A phenylalanine just ahead of a glycine-rich C-terminal tail is the most distinctive residue of this site on ThiS, a sulfur carrier protein from Paenibacillus. The binder is a helical miniprotein of 84 residues. All structures and binding effects described here are computed, and none has been measured.

Target sequence: MQQLTINGKFMDIPEEVHTVQHLLEWLQMSNRIVIVEHNEQIVMKTEHVDKRIQHGDKIEIVHFVGGG

Starting binder: SIRAIKAELERYLDAGDFEGVYRALEELAAELEEERRSLRQEREESPEEEEEEREIEEEIENAEYYRKKYQRIIERRAARRRRQ

The predicted pose of the binder on its target:
């Protein structure tokens, strides 16, 4: 397990989660309208599959509820 | 409407269109402010209504926060083009 800070809370994440896209899938948020910050930098959706994460990273995930 | 604005936001996010995301977030914040105002006028306070208002306020805060973040991205990209 690796530990991230997600939305201000510590979470233990499987080590096979390597990218922002993998993280969103593991959290069951891959089909939602989201904005993601990785260590205070915005990660655009086109970057989700390539943005690597590692132990100690700070992630913010904000989704916009009620989008069609 | 808020639903239509969120659909636009999703399209701009998918396309990597920073200016579009900025505009959609601006519109979203404005429409959510209007919804919050309407909620206050028409509802008695109850635990359910307080939670709904808090959720709207949180969404407004997120839209404004990210609108400003995207604005900085747009400005940084413009500055890089001037150096070329």

At the start, binder Leu9, Leu25 and Leu28 gather around that phenylalanine, target Phe64. The binder's first helix also meets target Ile33, Ile35 and Lys45, while its third lies across target Glu37, Ile42, Met44 and Val62. Each variant is made from the incumbent, the best design so far, and compared with it.

## Variant 1: Lys69Phe

Binder Lys69, in helix 3, forms a salt bridge with target Glu37, rests against Ile42 and hydrogen-bonds to the backbone of Glu40. Lys69Phe is predicted to be severely damaging and is dropped. The variant has no reliable bound arrangement, but the likely cause is that a phenyl ring can supply neither the charge nor the hydrogen bond.

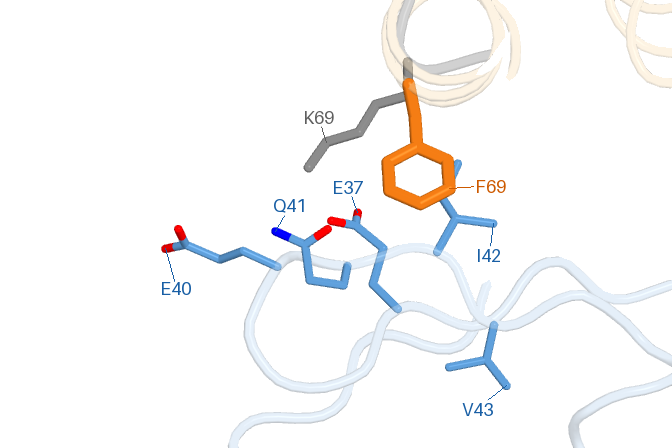
Lys69Phe laid onto the incumbent's pose near target Glu37, Glu40 and Ile42, with the old side chain gray, the new one orange and target residues blue. Here and below, any dashes link polar atoms that lie close in one sampled model; the description keeps to bonds found in a majority of the models.

## Variant 2: Glu10Ala

Binder Glu10, in helix 1, lies against target Ile33. Glu10Ala leaves computed binding about level, and the incumbent stays. Alanine still reaches Ile33, which suggests that this contact needs only the base of the side chain.

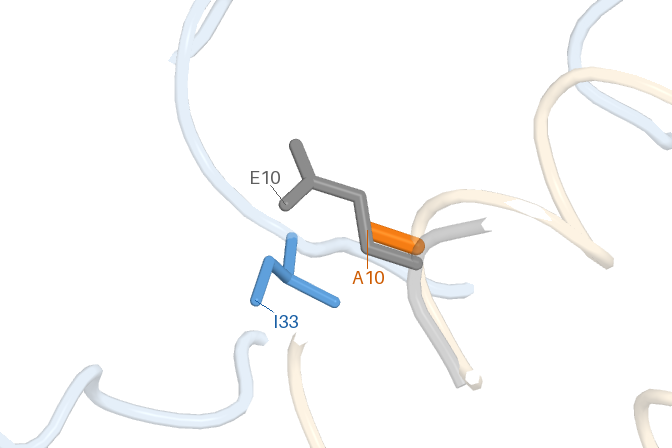
Glu10Ala beside target Ile33.

## Variant 3: Leu13Phe

Leu13Phe enlarges the helix 1 residue that sits on target Ile35. The modelled interaction gets weaker, so leucine stays. The variant cannot be placed on the target with confidence. Since both residues are hydrophobic, the ring's size or flat shape is the probable difficulty.

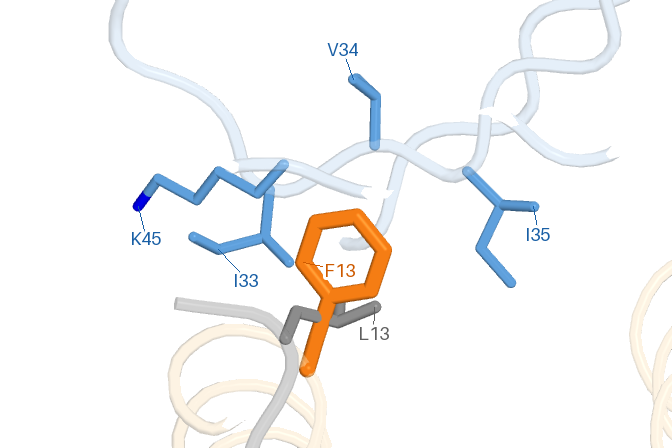
Leu13Phe with target Ile33, Val34, Ile35 and Lys45.

## Variant 4: Arg3Asn

Binder Arg3, early in helix 1, has no lasting contact with the target. Arg3Asn is predicted to be tolerated, without a gain, and is not kept. Asparagine only grazes target Gly66 and Gly67, apparently too lightly to matter.

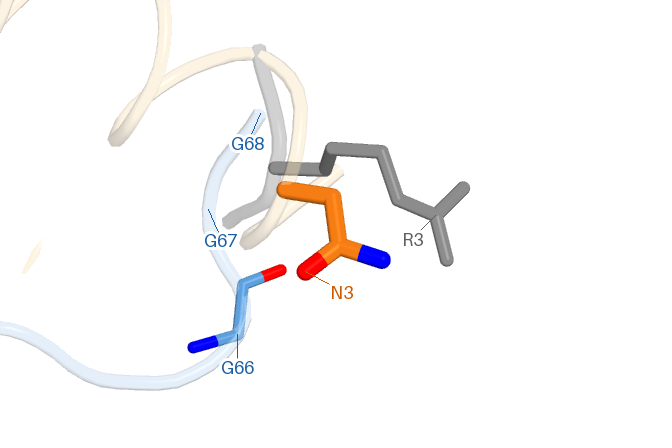
Arg3Asn near target Gly66, Gly67 and Gly68.

## Variant 5: Lys6Tyr

Binder Lys6, in helix 1, leans on target Val65 and hydrogen-bonds to its backbone. With Lys6Tyr, computed binding goes up, and the variant becomes the incumbent. Tyrosine trades the Val65 contacts for packing against target Phe64 and Gly66. A broad ring plausibly suits this spot, where it can meet another aromatic group and approach the backbone that glycine leaves exposed.

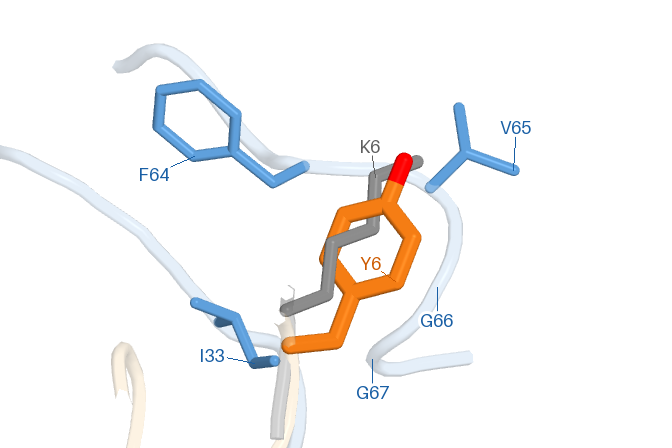
Lys6Tyr with target Ile33 and the stretch from Phe64 to Gly67.

## Variant 6: Tyr66Arg

Binder Tyr66, in helix 3, nestles among target Ile35, Ile42 and Val62 and hydrogen-bonds to Glu37. Tyr66Arg makes the modelled interaction much weaker and is discarded. No dependable pose emerges. Arginine could in principle pair with Glu37, but it probably cannot replace the ring between those branched hydrophobic side chains.

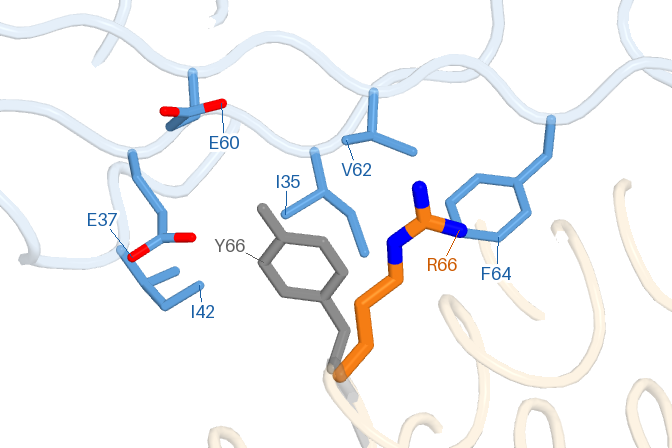
Tyr66Arg laid onto the incumbent's pose among target Ile35, Glu37, Ile42 and Val62.

## Variant 7: Leu13Asp

Leu13Asp puts a short acid in place of the binder leucine that covers target Ile35. Computed binding goes down sharply, and leucine is retained. The new contacts are uncertain, but a charge against a nonpolar surface is likely to be costly. Together with Leu13Phe, this suggests that the position needs both hydrophobicity and a suitable shape.

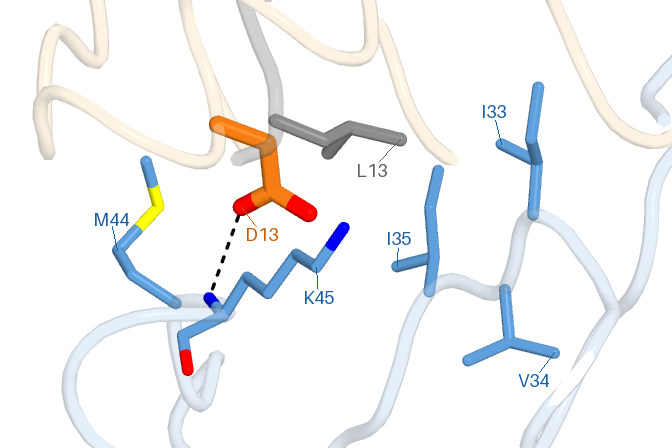
Leu13Asp with target Ile33, Ile35, Met44 and Lys45.

## Variant 8: Glu10Gln

Glu10Gln removes the charge from the binder residue next to target Ile33 while keeping its length. The modelled interaction is essentially unchanged, and glutamate stays. Glutamine preserves the contact, and binder Tyr6 now reaches Ile33 too. As with alanine, the charge here appears dispensable.

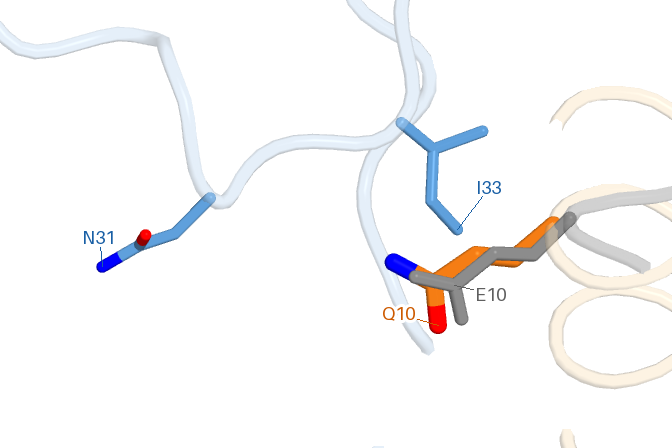
Glu10Gln beside target Asn31 and Ile33.

## Variant 9: Asp14Trp

Binder Asp14, in helix 1, touches target Lys45 and forms a salt bridge with it. Asp14Trp is predicted to be damaging and is set aside. Tryptophan still lies against Lys45, but the salt bridge is gone, and the larger surface seems not to make up for it.

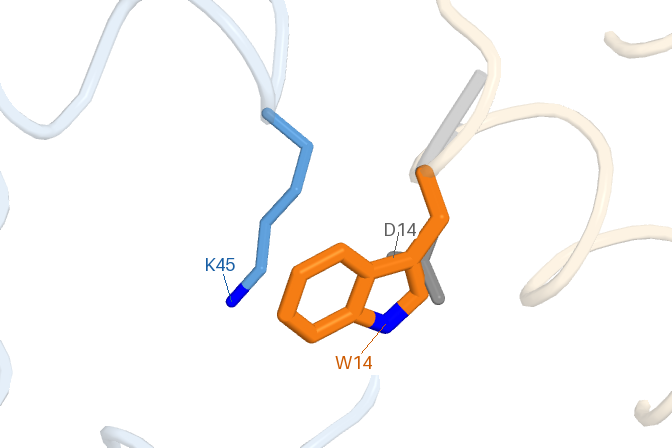
Asp14Trp next to target Lys45.

## Variant 10: Ala15Leu

Binder Ala15, in helix 1, only brushes target Thr46. Computed binding holds steady with Ala15Leu, which is not adopted. Leucine finds no persistent partner on the target, so its extra bulk presumably falls outside the interface.

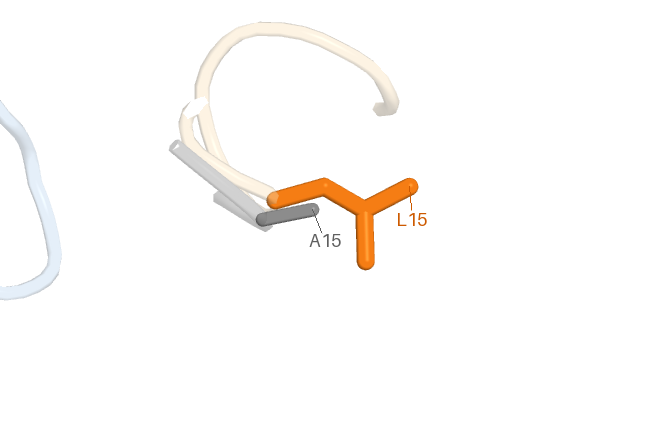
Ala15Leu, with no target residue close enough to be drawn.

## Variant 11: Phe18Met

Binder Phe18, in helix 2, rests on target Met44. Phe18Met is predicted to be tolerated, and the incumbent is unchanged. Methionine makes the same contact, suggesting that a flexible nonpolar chain serves about as well as a ring here.

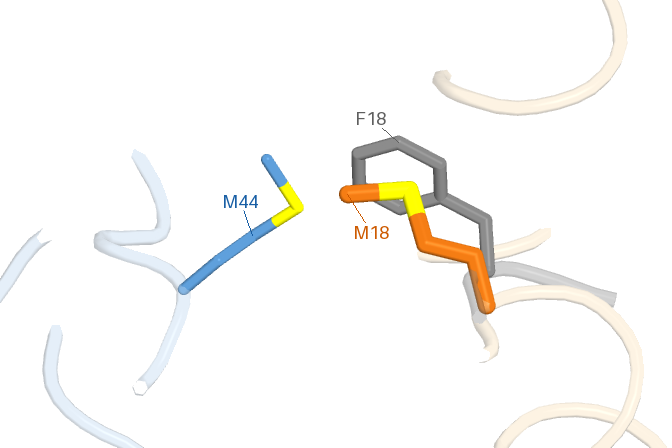
Phe18Met against target Met44.

## Variant 12: Glu59Asp

In the incumbent, Glu59 of helix 3 lies against target Phe64 and Val65. Glu59Asp shortens it by one methylene group. The modelled interaction gets much stronger, and the mutation is carried forward alongside Lys6Tyr.

Aspartate keeps the packing and adds hydrogen bonds to the backbone of target Val65 and Gly66. Elsewhere, binder Tyr6 gains contact with target Ile33, and binder Glu55 with target Val65. The shorter chain probably sets its carboxylate at a good distance from the backbone amides, helping to hold a tail that would tend to be flexible.

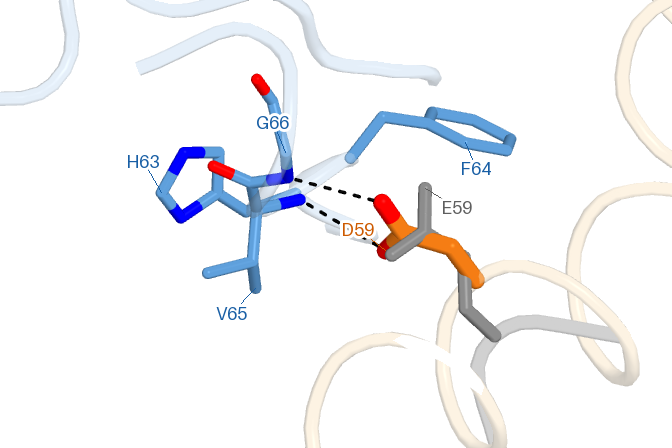
Glu59Asp with target His63, Phe64, Val65 and Gly66.

## Variant 13: Asn62Asp

Binder Asn62, in helix 3, now contacts target Val62 and Phe64. Asn62Asp has little effect on computed binding and is not retained. The similarly shaped aspartate touches the same residues, so size may matter more than charge at this position.

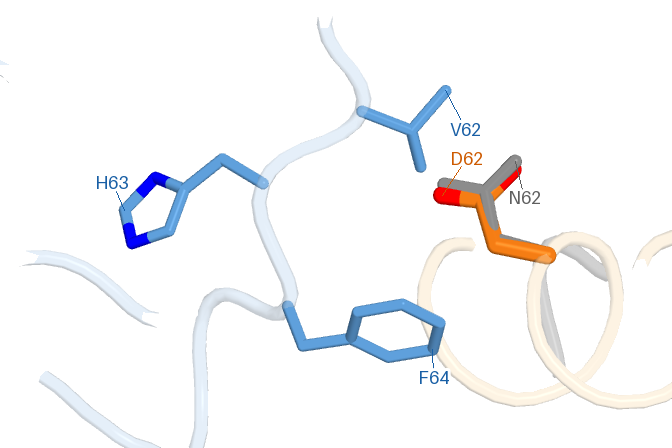
Asn62Asp near target Val62, His63 and Phe64.

## Variant 14: Glu58His

Binder Glu58, in helix 3, makes only glancing contact with target Val65. Glu58His is predicted to be advantageous and joins the incumbent. Histidine settles against Val65 and hydrogen-bonds to the backbone of target His63. Its ring offers both a flat face and polar nitrogens, which likely extends the hold that binder Asp59 has on this stretch.

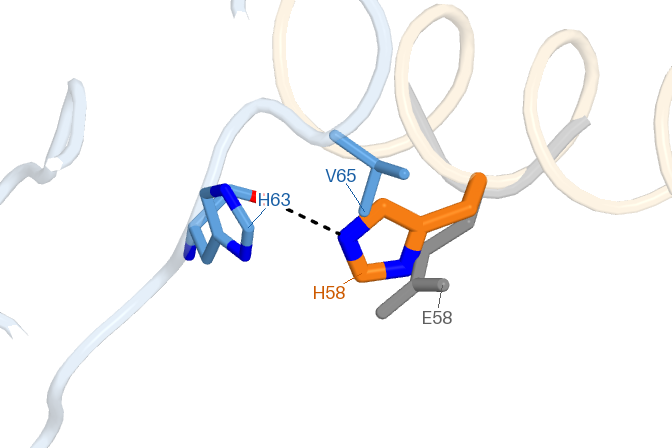
Glu58His with target His63 and Val65.

## Variant 15: Tyr12Leu

Binder Tyr12, in helix 1, is at the fringe of target Met44. With Tyr12Leu, computed binding goes down, so tyrosine stays. Leucine is just as marginal a neighbor of Met44, and the contacts do not explain the loss.

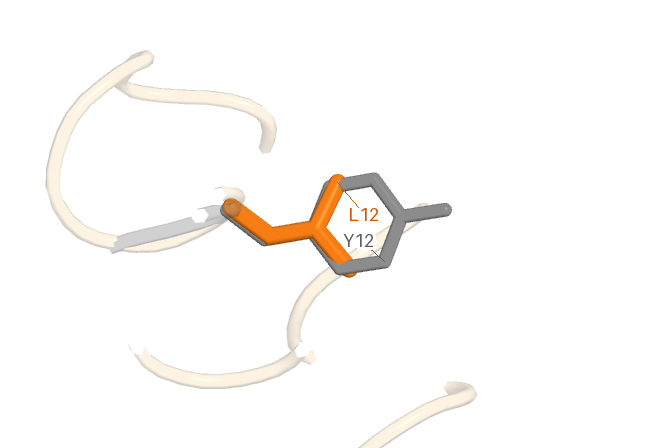
Tyr12Leu, with no target residue near enough to appear.

## Variant 16: Tyr6His

Binder Tyr6 now spans target Ile33, Phe64, Gly66 and Gly67. Tyr6His is predicted to be strongly damaging and is rejected. Histidine merely skims Ile33, Val65 and Gly66. Binder His58 also loses its hydrogen bond to target His63, and binder Asp59 its packing against Val65, although binder Lys69 regains its bond to the target Glu40 backbone. The smaller, more polar ring probably supports the tail less well, loosening its contacts with helix 3 too.

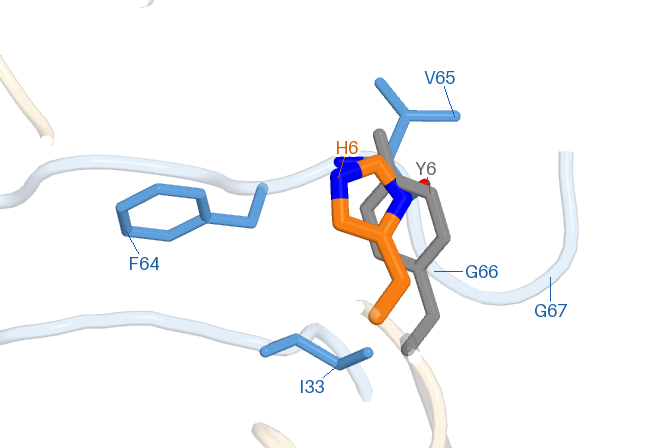
Tyr6His with target Ile33 and Phe64 through Gly67.

## Variant 17: Asp59Ser

Binder Asp59 sits against target Phe64 and Val65 and hydrogen-bonds to the backbone of Val65 and Gly66. With Asp59Ser the modelled interaction gets far weaker, and aspartate stays.

Serine loses those bonds and hardly reaches Phe64 or Val65. The binder also loses the contacts of Leu13 with target Ile35 and Glu55 with target Val65, along with the His58 hydrogen bond. Binder Tyr6 picks up packing and a backbone bond at Val65, and binder Lys69 bonds to the target Glu40 backbone, but these do not compensate. Given the result for glutamate as well, the position seems to need a carboxylate at aspartate's reach.

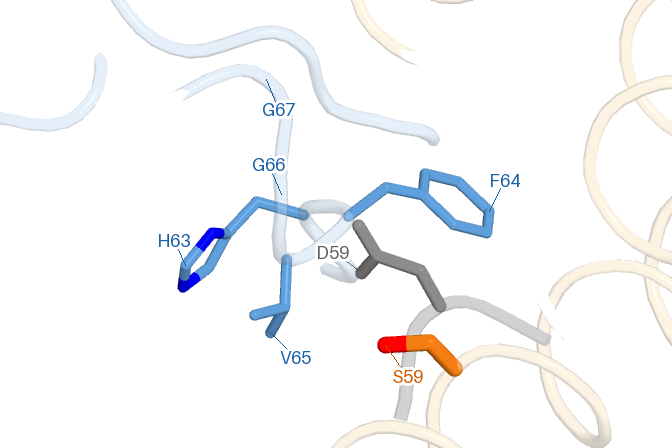
Asp59Ser beside target His63 through Gly67.

## What this target wants

The best design carries Lys6Tyr+Glu58His+Glu59Asp. Its predicted binding is far stronger than that of the starting binder, and its interface is modelled with confidence.

Final binder: SIRAIYAELERYLDAGDFEGVYRALEELAAELEEERRSLRQEREESPEEEEEEREIEHDIENAEYYRKKYQRIIERRAARRRRQ

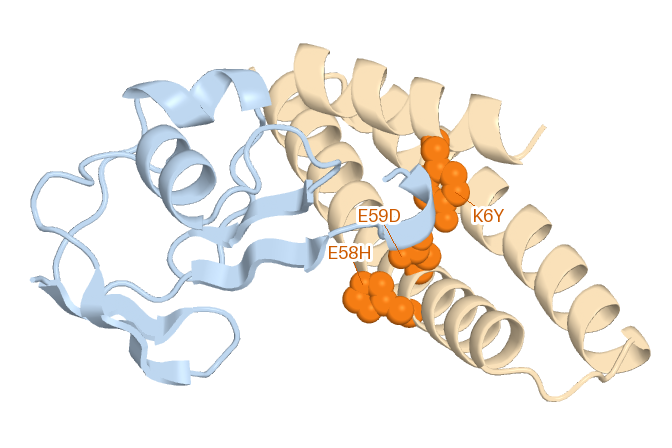
The final complex, with the target pale blue, the binder pale orange and the side chains of Lys6Tyr+Glu58His+Glu59Asp as orange spheres.

The predictions favor a binder that holds the target's C-terminal stretch, from His63 to Gly67, by both packing and backbone hydrogen bonds. On the binder, that means tyrosine at position 6 against Phe64 and the glycines, aspartate at 59 for the Val65 and Gly66 backbone, and histidine at 58 for the His63 backbone. Binder Leu9, Leu25 and Leu28 also surround Phe64, though no variant tests them.

Across the rest of the site, the predictions favor keeping binder Leu13 on target Ile35, binder Tyr66 in the hydrophobic patch beside target Glu37, and the salt bridges from binder Lys69 to target Glu37 and binder Asp14 to target Lys45. Binder Tyr12 is also preferred to leucine, for reasons that remain unclear. Binder positions 3, 10, 15, 18 and 62 tolerate the mutations tried, without a predicted gain. The changes to avoid, according to the models, are swapping either salt bridge for an aromatic ring, putting a bulky ring or an acid at 13, replacing Tyr66 with arginine, and shrinking Tyr6 or Asp59.